User: How does this starting nanobody sit on its target, the bacterial recombination protein RecR?

Nanobody: QVQLVESGGGLVQAGDSLTLSCAASGRTPFFFNLGWFRQHPGKEREFVASISSIDDSTYYADSVKGRFTISRDDVKNMVYLQMNSLKPEDTAVYYCAAGLSLYGPRRPEKYDYWGQGTQVTVSS

Target: MVMVVEEPMDVVAFERGKKYQGVYHVLHGRISPLENIGPDELFINELLSRVKNTKEIIIATNPTMEGEATALYLNKKIKDLPAGRQVKISRLGMGIPTGADLDYADDMTLTQALEGRREI

This is the structural model for those sequences.
């Protein structure tokens, strides 16, 4: 089970809740037209190389326009892989307001988002 | 500077096909949506087709659905509009557009960059 996050600080936020038992993949950014950050600038290829050895991928990018764009891109790229048909892809179900940074969500809100994740 | 340049317009007869091309040049940002709009004489621009650079999702105006196909080539930085079974009602100036917003692919106000336009005229 791999949880995909935008930044290293997001790992700290989820580890604080102590409910997640899997490993992480850090993209080190998100797709952002305003910052001129495209997919090639993120650690996406490294994620794709892990798909064949992974049963579930949880996309936990932030609930922002950029986070949703990044999630959509990842979903498409993983599903296009031969191994992508065997992996379960979930998008984090959050009660966090749109635009909220994960760093400021309390531990209970992040736990509820993890348990409310939906397959996509 | 970002420049969008349309080509492939012209005069054709009803039932003919045309392919419009749009080249993006300069220091182009990452666009979420690429689209085609058209403007009939004396009218506002209307949506024709769009394609997402994120997941290749496509959208079409009802008036062109089944006749027009949008596509893109990331390597060449090109966007295409294949127009089949052209009708006199398709006569317009066609504009290529690119947007920095994920949302509203049918809405012209969501597109940030526009080409100069290419004339398509379909005679009866």
């Amino acid at each position: 089970m791999v949880m995909v996050v935008e930044e290293p600080m997001d790992v700290v936020a989820f580890e604080r809740g102590k409910k997640y038992q899997g490993v992480y993949h850090v993209l080190h950014g998100r797709i952002s037209p305003l910052e001129n950050i495209g997919p090639d600038e993120l650690f996406i290829n490294e994620l794709l190389s892990r798909v064949k050895n992974t049963k579930e991928i949880i996309i936990a990018t932030n609930p922002t326009m950029e986070g949703e764009a990044t999630a959509l891109y990842l979903n498409k790229k993983i599903k296009d892989l031969p191994a992508g048909r065997q992996v379960k892809i979930s998008r984090l179900g959050m009660g966090i307001p749109t635009g909220a940074d994960l760093d400021y969500a309390d531990d209970m809100t992040l736990t509820q988002a993890l348990e409310g994740r939906r397959e996509i | 500077q970002v420049q969008l340049v349309e080509s492939g317009g012209g005069l054709v007869q009803a039932g003919d096909s045309l392919t419009l091309s749009c080249a993006a040049s300069g220091r182009t940002p990452f666009f979420f949506n690429l689209g085609w709009f058209r403007q009939h004489p004396g009218k506002e621009r209307e949506f024709v087709a769009s394609i997402s650079s994120i997941d290749d999702s496509t959208y079409y105006a009802d008036s062109v659905k089944g006749r027009f196909t949008i596509s893109r080539d990331d390597v060449k930085n090109m966007v295409y509009l294949q127009m089949n079974s052209l009708k006199p009602e398709d006569t317009a100036v066609y504009y290529c557009a690119a947007g920095l917003s994920l949302y509203g692919p049918r809405r012209p106000e969501k597109y940030d960059y526009w080409g100069q336009g290419t004339q398509v005229t379909v005679s009866s």

Model: Its three CDR loops cover a largely hydrophobic, mostly helical patch. The structures are predicted, and every effect on binding is computed rather than measured. Numbering runs sequentially along each chain, without an antibody scheme.

In CDR1, Phe30 lies against target Ile31, Gly38 and Pro39, and its backbone hydrogen-bonds to target Asn36. Binder Phe32 covers target Ile31, Pro33, Met65 and Ala69. In CDR2, Ile54 meets target Ile31, Leu72 and Tyr73, while Asp55 touches target Lys76. CDR3 sets Leu100 on target Pro33, Leu102 on target Met65, Glu68, Ala69 and Leu72, and Tyr103 on target Met65.

User: What happens with leucine in place of Phe32 and asparagine in place of Asp55?

Model: Predicted affinity rises, and this becomes the baseline, the design that further substitutions build on. Leu32 keeps target Pro33 and Met65 but gives up Ile31 and Ala69. Asn55 still touches target Lys76, so that contact needs no negative charge. Neither substitution can be credited separately.

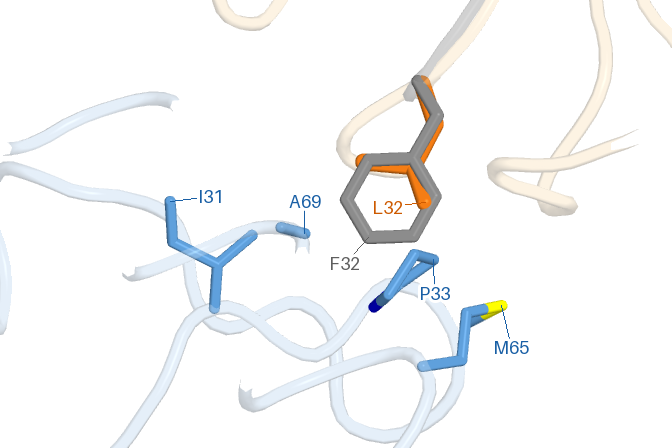
Leucine (orange) in place of Phe32 (gray), with target Ile31, Pro33, Met65 and Ala69 in blue. Only one of the repeated predictions is pictured each time, with dashes for its possible hydrogen bonds; only those that persist from model to model count as bonds in the text.

User: And threonine in place of Ser101, arginine in place of Leu102 and histidine in place of Tyr103?

Model: Computed binding goes down sharply. All three original residues reach target Met65, Ser101 only marginally. Arginine may suit the mostly nonpolar surroundings poorly, but the variant has no reliable pose to show it.

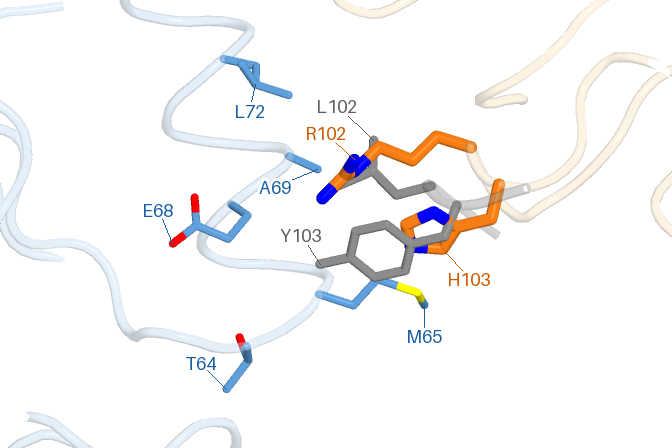
Arginine and histidine in place of Leu102 and Tyr103, near target Met65, Glu68 and Leu72.

User: What about tryptophan in place of Ile54 with threonine in place of Leu102?

Model: The pair underperforms badly in silico, and its placement is uncertain. In the baseline, both original side chains touch target Ala69 and Leu72. Tryptophan could crowd that helix, while threonine offers it less hydrophobic surface.

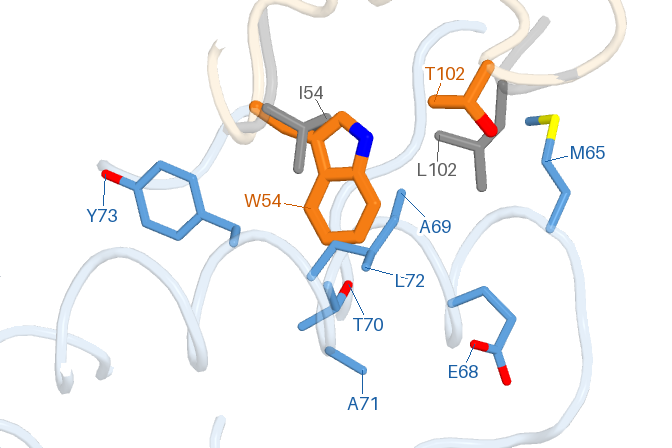
Tryptophan and threonine in place of Ile54 and Leu102, overlaid on the baseline pose near target Ala69 and Leu72.

User: How does asparagine in place of Thr28 fare?

Model: Predicted affinity is about level, so the baseline stays. Either polar side chain only grazes target Asn36 from the edge of CDR1.

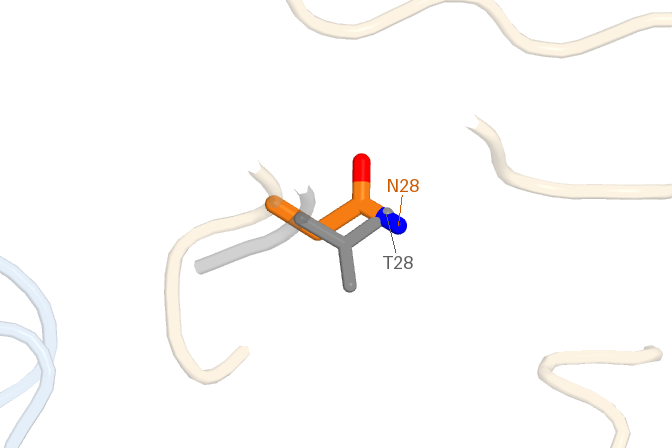
Asparagine in place of Thr28, with no target residue close enough to draw.

User: And lysine in place of Tyr103?

Model: It is expected to hurt greatly, and no dependable pose emerges. Tyrosine rests against target Met65. Aromatic rings pair well with methionine, and a flexible, charged chain is probably a poor substitute.

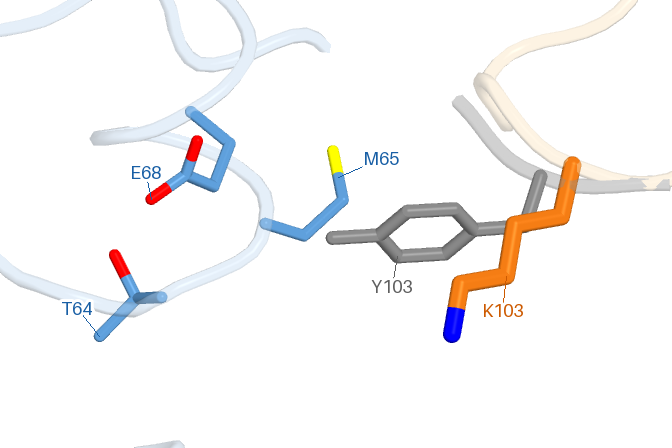
Lysine in place of Tyr103, beside target Thr64, Met65 and Glu68.

User: What of phenylalanine in place of Leu32 with arginine in place of Tyr103?

Model: Predicted affinity falls steeply, with the new contacts unresolved. Both positions border target Met65. The lysine trial makes arginine a likely cause, though the restored phenylalanine may contribute.

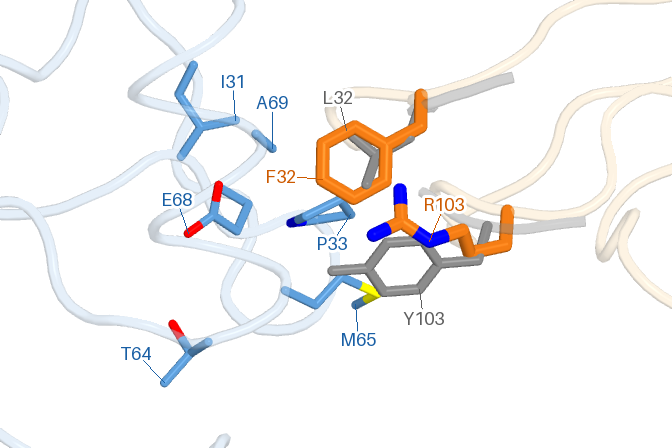
Phenylalanine and arginine in place of Leu32 and Tyr103, near target Pro33 and Met65.

User: What does proline in place of Ser101 do?

Model: Computed binding drops a long way. Serine only brushes target Met65, so its contacts don't explain this, and the variant cannot be placed reliably. Proline restricts the backbone and removes an amide hydrogen, which might distort CDR3.

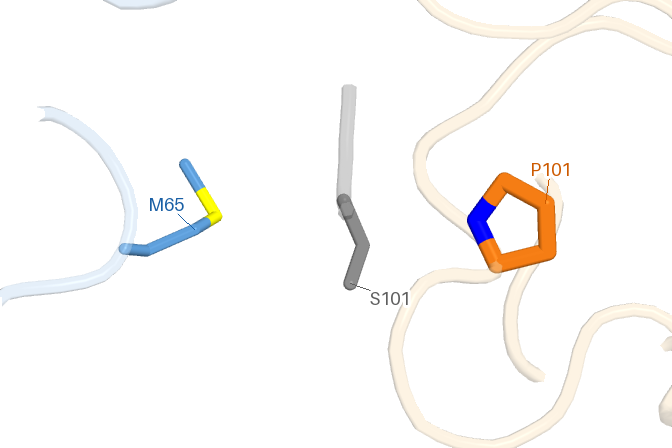
Proline in place of Ser101, overlaid on the baseline pose beside target Met65.

User: Suppose a trial puts valine in place of Ile54, glutamine in place of Asn55 and valine in place of Leu102?

Model: It heavily underperforms in silico, without a clear binding mode. The shorter valines may fail to reach target Ala69 and Leu72, although glutamine's effect beside target Lys76 cannot be separated out.

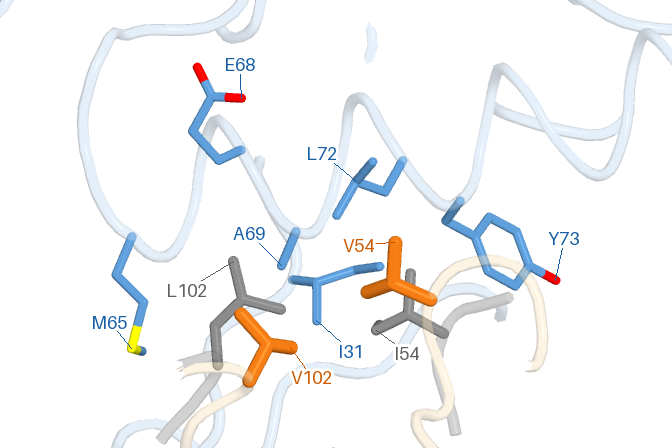
Valines in place of Ile54 and Leu102, overlaid on the baseline pose near target Ala69 and Leu72.

User: And leucine in place of Tyr103?

Model: Predicted affinity falls, though less than with lysine. Tyrosine's contact with target Met65 disappears, and leucine finds no lasting partner. Hydrophobicity alone seems insufficient without the ring's reach or flat face.

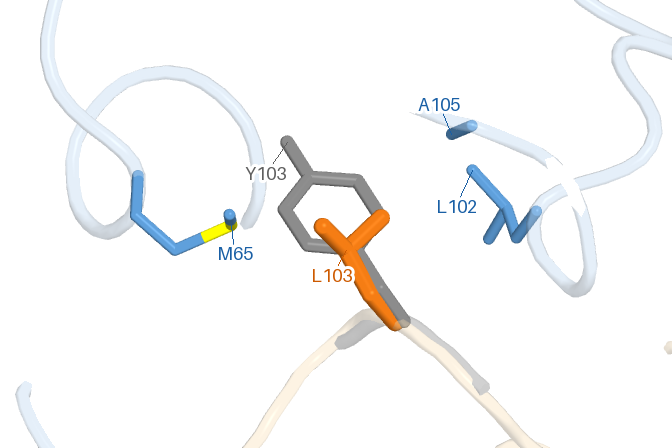
Leucine in place of Tyr103, with the old binder overlaid on the new pose near the target's Met65, Leu102 and Ala105.

User: How about aspartate in place of Thr28 with lysine in place of Ser101?

Model: Together they are expected to hurt severely. Asp28 gains packing and a hydrogen bond with target Asn36, while Lys101 loses serine's faint touch on target Met65. These contacts don't account for the loss, though lysine might disturb CDR3. A new hydrogen bond does not guarantee a better design.

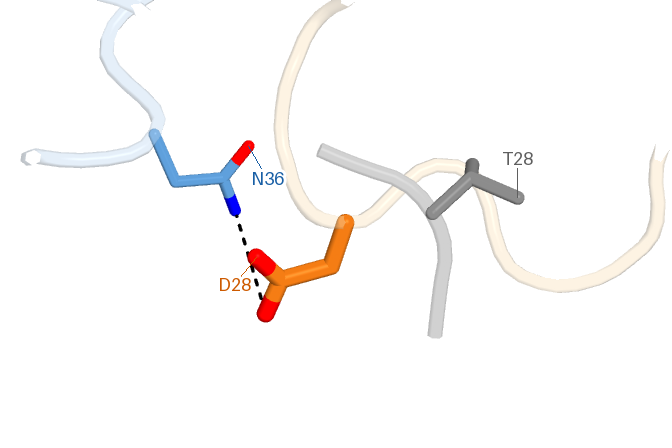
Aspartate in place of Thr28, beside target Asn36.

User: What follows from valine in place of Ile54, phenylalanine in place of Ser101 and tyrosine in place of Leu102?

Model: Computed binding goes far down, leaving no trustworthy pose. Two added rings could overcrowd CDR3 around target Met65, and valine could loosen the fit against target Leu72 and Tyr73.

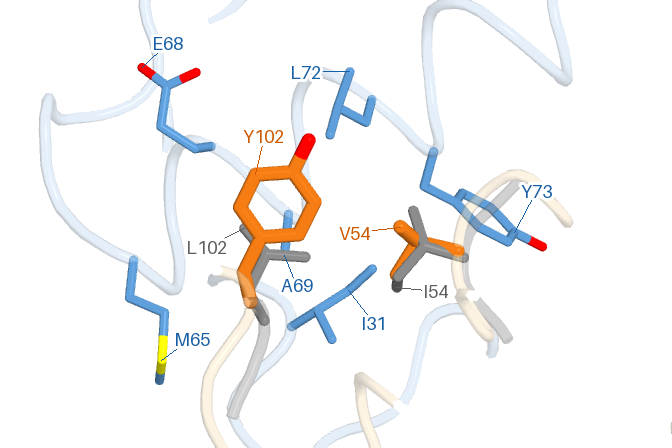
Tyrosine and valine in place of Leu102 and Ile54, near target Met65, Leu72 and Tyr73.

User: And tyrosine in place of Leu32 with asparagine in place of Leu102?

Model: This pair underperforms by a wide margin in silico. Its contacts are uncertain, but polar asparagine plausibly cannot replace leucine against target Met65, Ala69 and Leu72. Tyrosine's own effect cannot be read from this trial.

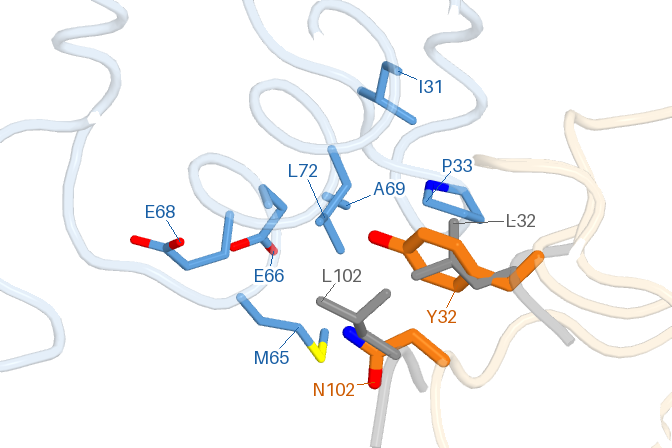
Tyrosine and asparagine in place of Leu32 and Leu102, near target Pro33, Met65 and Ala69.

User: What about leucine in place of Ile54?

Model: It outperforms the baseline in silico and is carried forward. Both isomers touch target Ile31, Ala69, Leu72 and Tyr73, so no new partner explains the gain. Moving the branch one carbon outward may improve the fit.

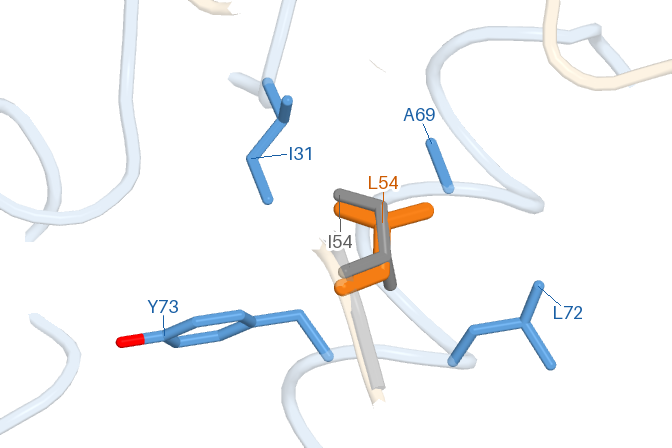
Leucine in place of Ile54, against target Ile31, Ala69, Leu72 and Tyr73.

User: And isoleucine in place of Thr58?

Model: Computed binding is essentially unchanged, and threonine stays. Neither side chain at this CDR2 position consistently reaches the target.

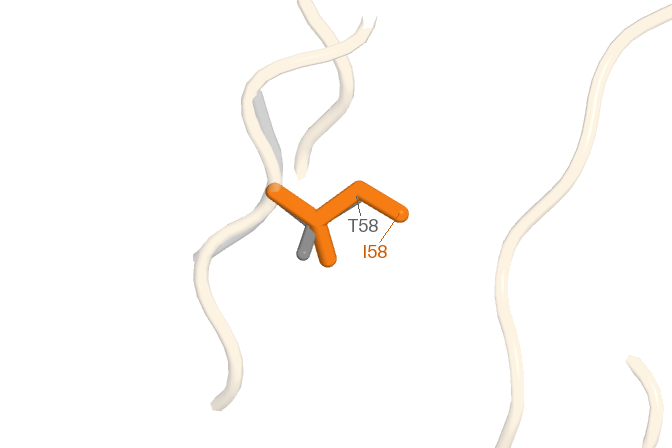
Isoleucine in place of Thr58, with no target residue near enough to show.

User: How does threonine in place of Phe30 do?

Model: Predicted affinity plunges, and the pose becomes uncertain. Phenylalanine spans target Ile31, Gly38 and Pro39, a surface that small, polar threonine probably cannot cover.

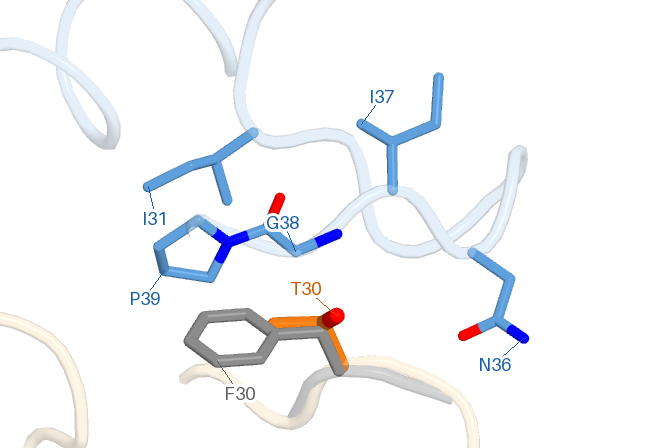
Threonine in place of Phe30, overlaid on the baseline pose near target Ile31, Gly38 and Pro39.

User: What happens with tyrosine in place of Leu54?

Model: It is expected to hurt a great deal. Leucine nestles among target Ile31, Ala69, Leu72 and Tyr73, where a long, rigid ring may not fit. No reliable pose is available to confirm that.

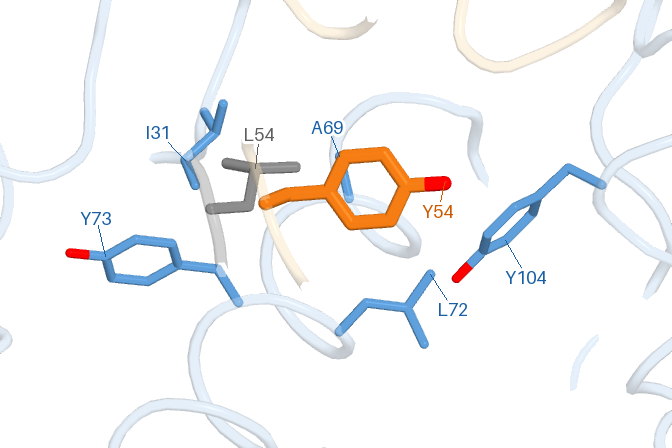
Tyrosine in place of Leu54, near target Ile31, Ala69, Leu72 and Tyr73.

User: And tyrosine in place of Leu32, glycine in place of Ser53 and isoleucine in place of Thr58?

Model: Computed binding goes up, and all three enter the baseline. Tyr32 retains target Pro33 and Met65, adds Ala69, and hydrogen-bonds to the backbone of target Ile31. Binder positions 53 and 58 have no stable target contact before or after. Elsewhere, binder Pro29 gains target Pro33, while binder Phe30 gains target Tyr73 but loses Gly38 and the hydrogen bond to Asn36. This trial alone cannot apportion the credit.

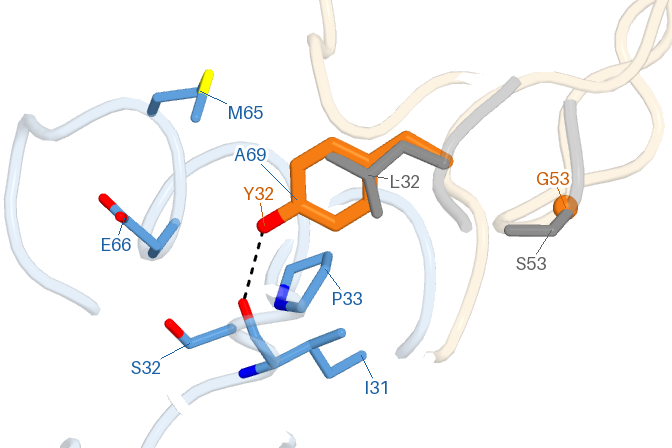
Tyrosine and glycine in place of Leu32 and Ser53, near target Ile31, Pro33, Met65 and Ala69.

User: What does leucine in place of Tyr32 do now?

Model: Predicted affinity falls, so tyrosine stays. Leucine loses the hydrogen bond to target Ile31 and the contact with Ala69. Binder Pro29 also leaves target Pro33, although binder Leu102 picks up target Leu72. This isolates a benefit of tyrosine in this background, probably from its ring and hydroxyl together, and suggests that Asn102 drove the loss when the two were paired.

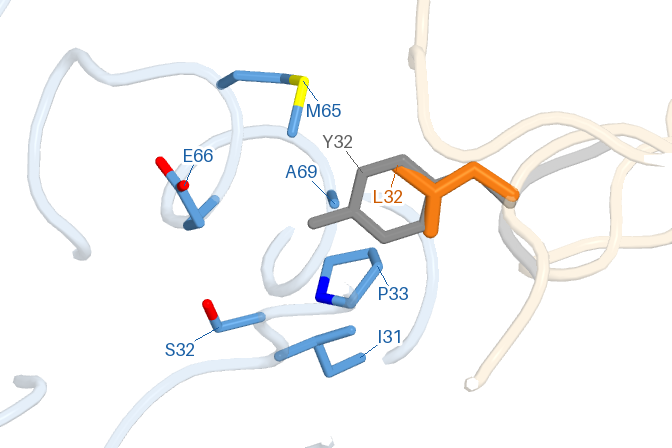
Leucine in place of Tyr32, near target Ile31, Pro33, Met65 and Ala69.

User: Which design is best overall?

Model: The one carrying Tyr32, Gly53, Leu54, Asn55 and Ile58. It far outperforms the start in silico, with a confidently predicted interface.

Final nanobody: QVQLVESGGGLVQAGDSLTLSCAASGRTPFFYNLGWFRQHPGKEREFVASISGLNDSIYYADSVKGRFTISRDDVKNMVYLQMNSLKPEDTAVYYCAAGLSLYGPRRPEKYDYWGQGTQVTVSS

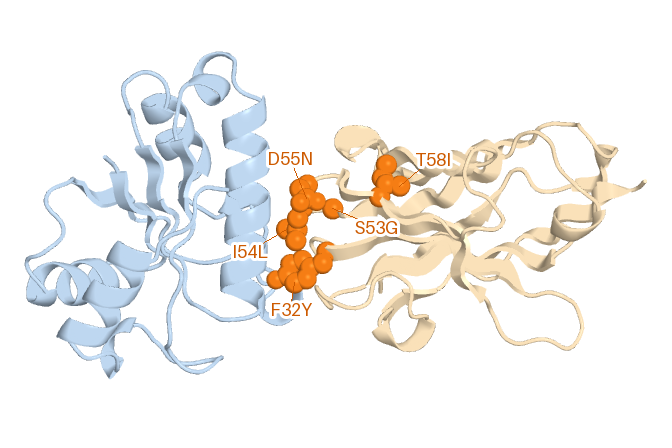
The final complex, with the target pale blue, the binder pale orange and side chains that differ from the start as orange spheres.

User: What does this target want from a binder?

Model: The predictions favor closely fitted hydrophobic side chains over target Ile31, Pro33 and the helix face from Met65 to Tyr73. In the binder's CDR1, that means phenylalanine at 30 and a tyrosine at 32 that both packs and bonds to the target backbone. CDR2 does best with leucine at 54, ahead of isoleucine and far ahead of tyrosine, and accepts neutral Asn55 beside target Lys76. Binder Pro29 and Leu100 rest on target Pro33, though neither is varied, and Tyr103 supplies the preferred ring against target Met65.

They also favor keeping binder Ser101 and Leu102, although among their replacements only proline at 101 is tested alone. Single substitutions at binder 28 and 58 make little difference. The changes to avoid are a small polar residue at 30, a bulky ring at 54, proline at 101, and a positive charge or leucine at 103.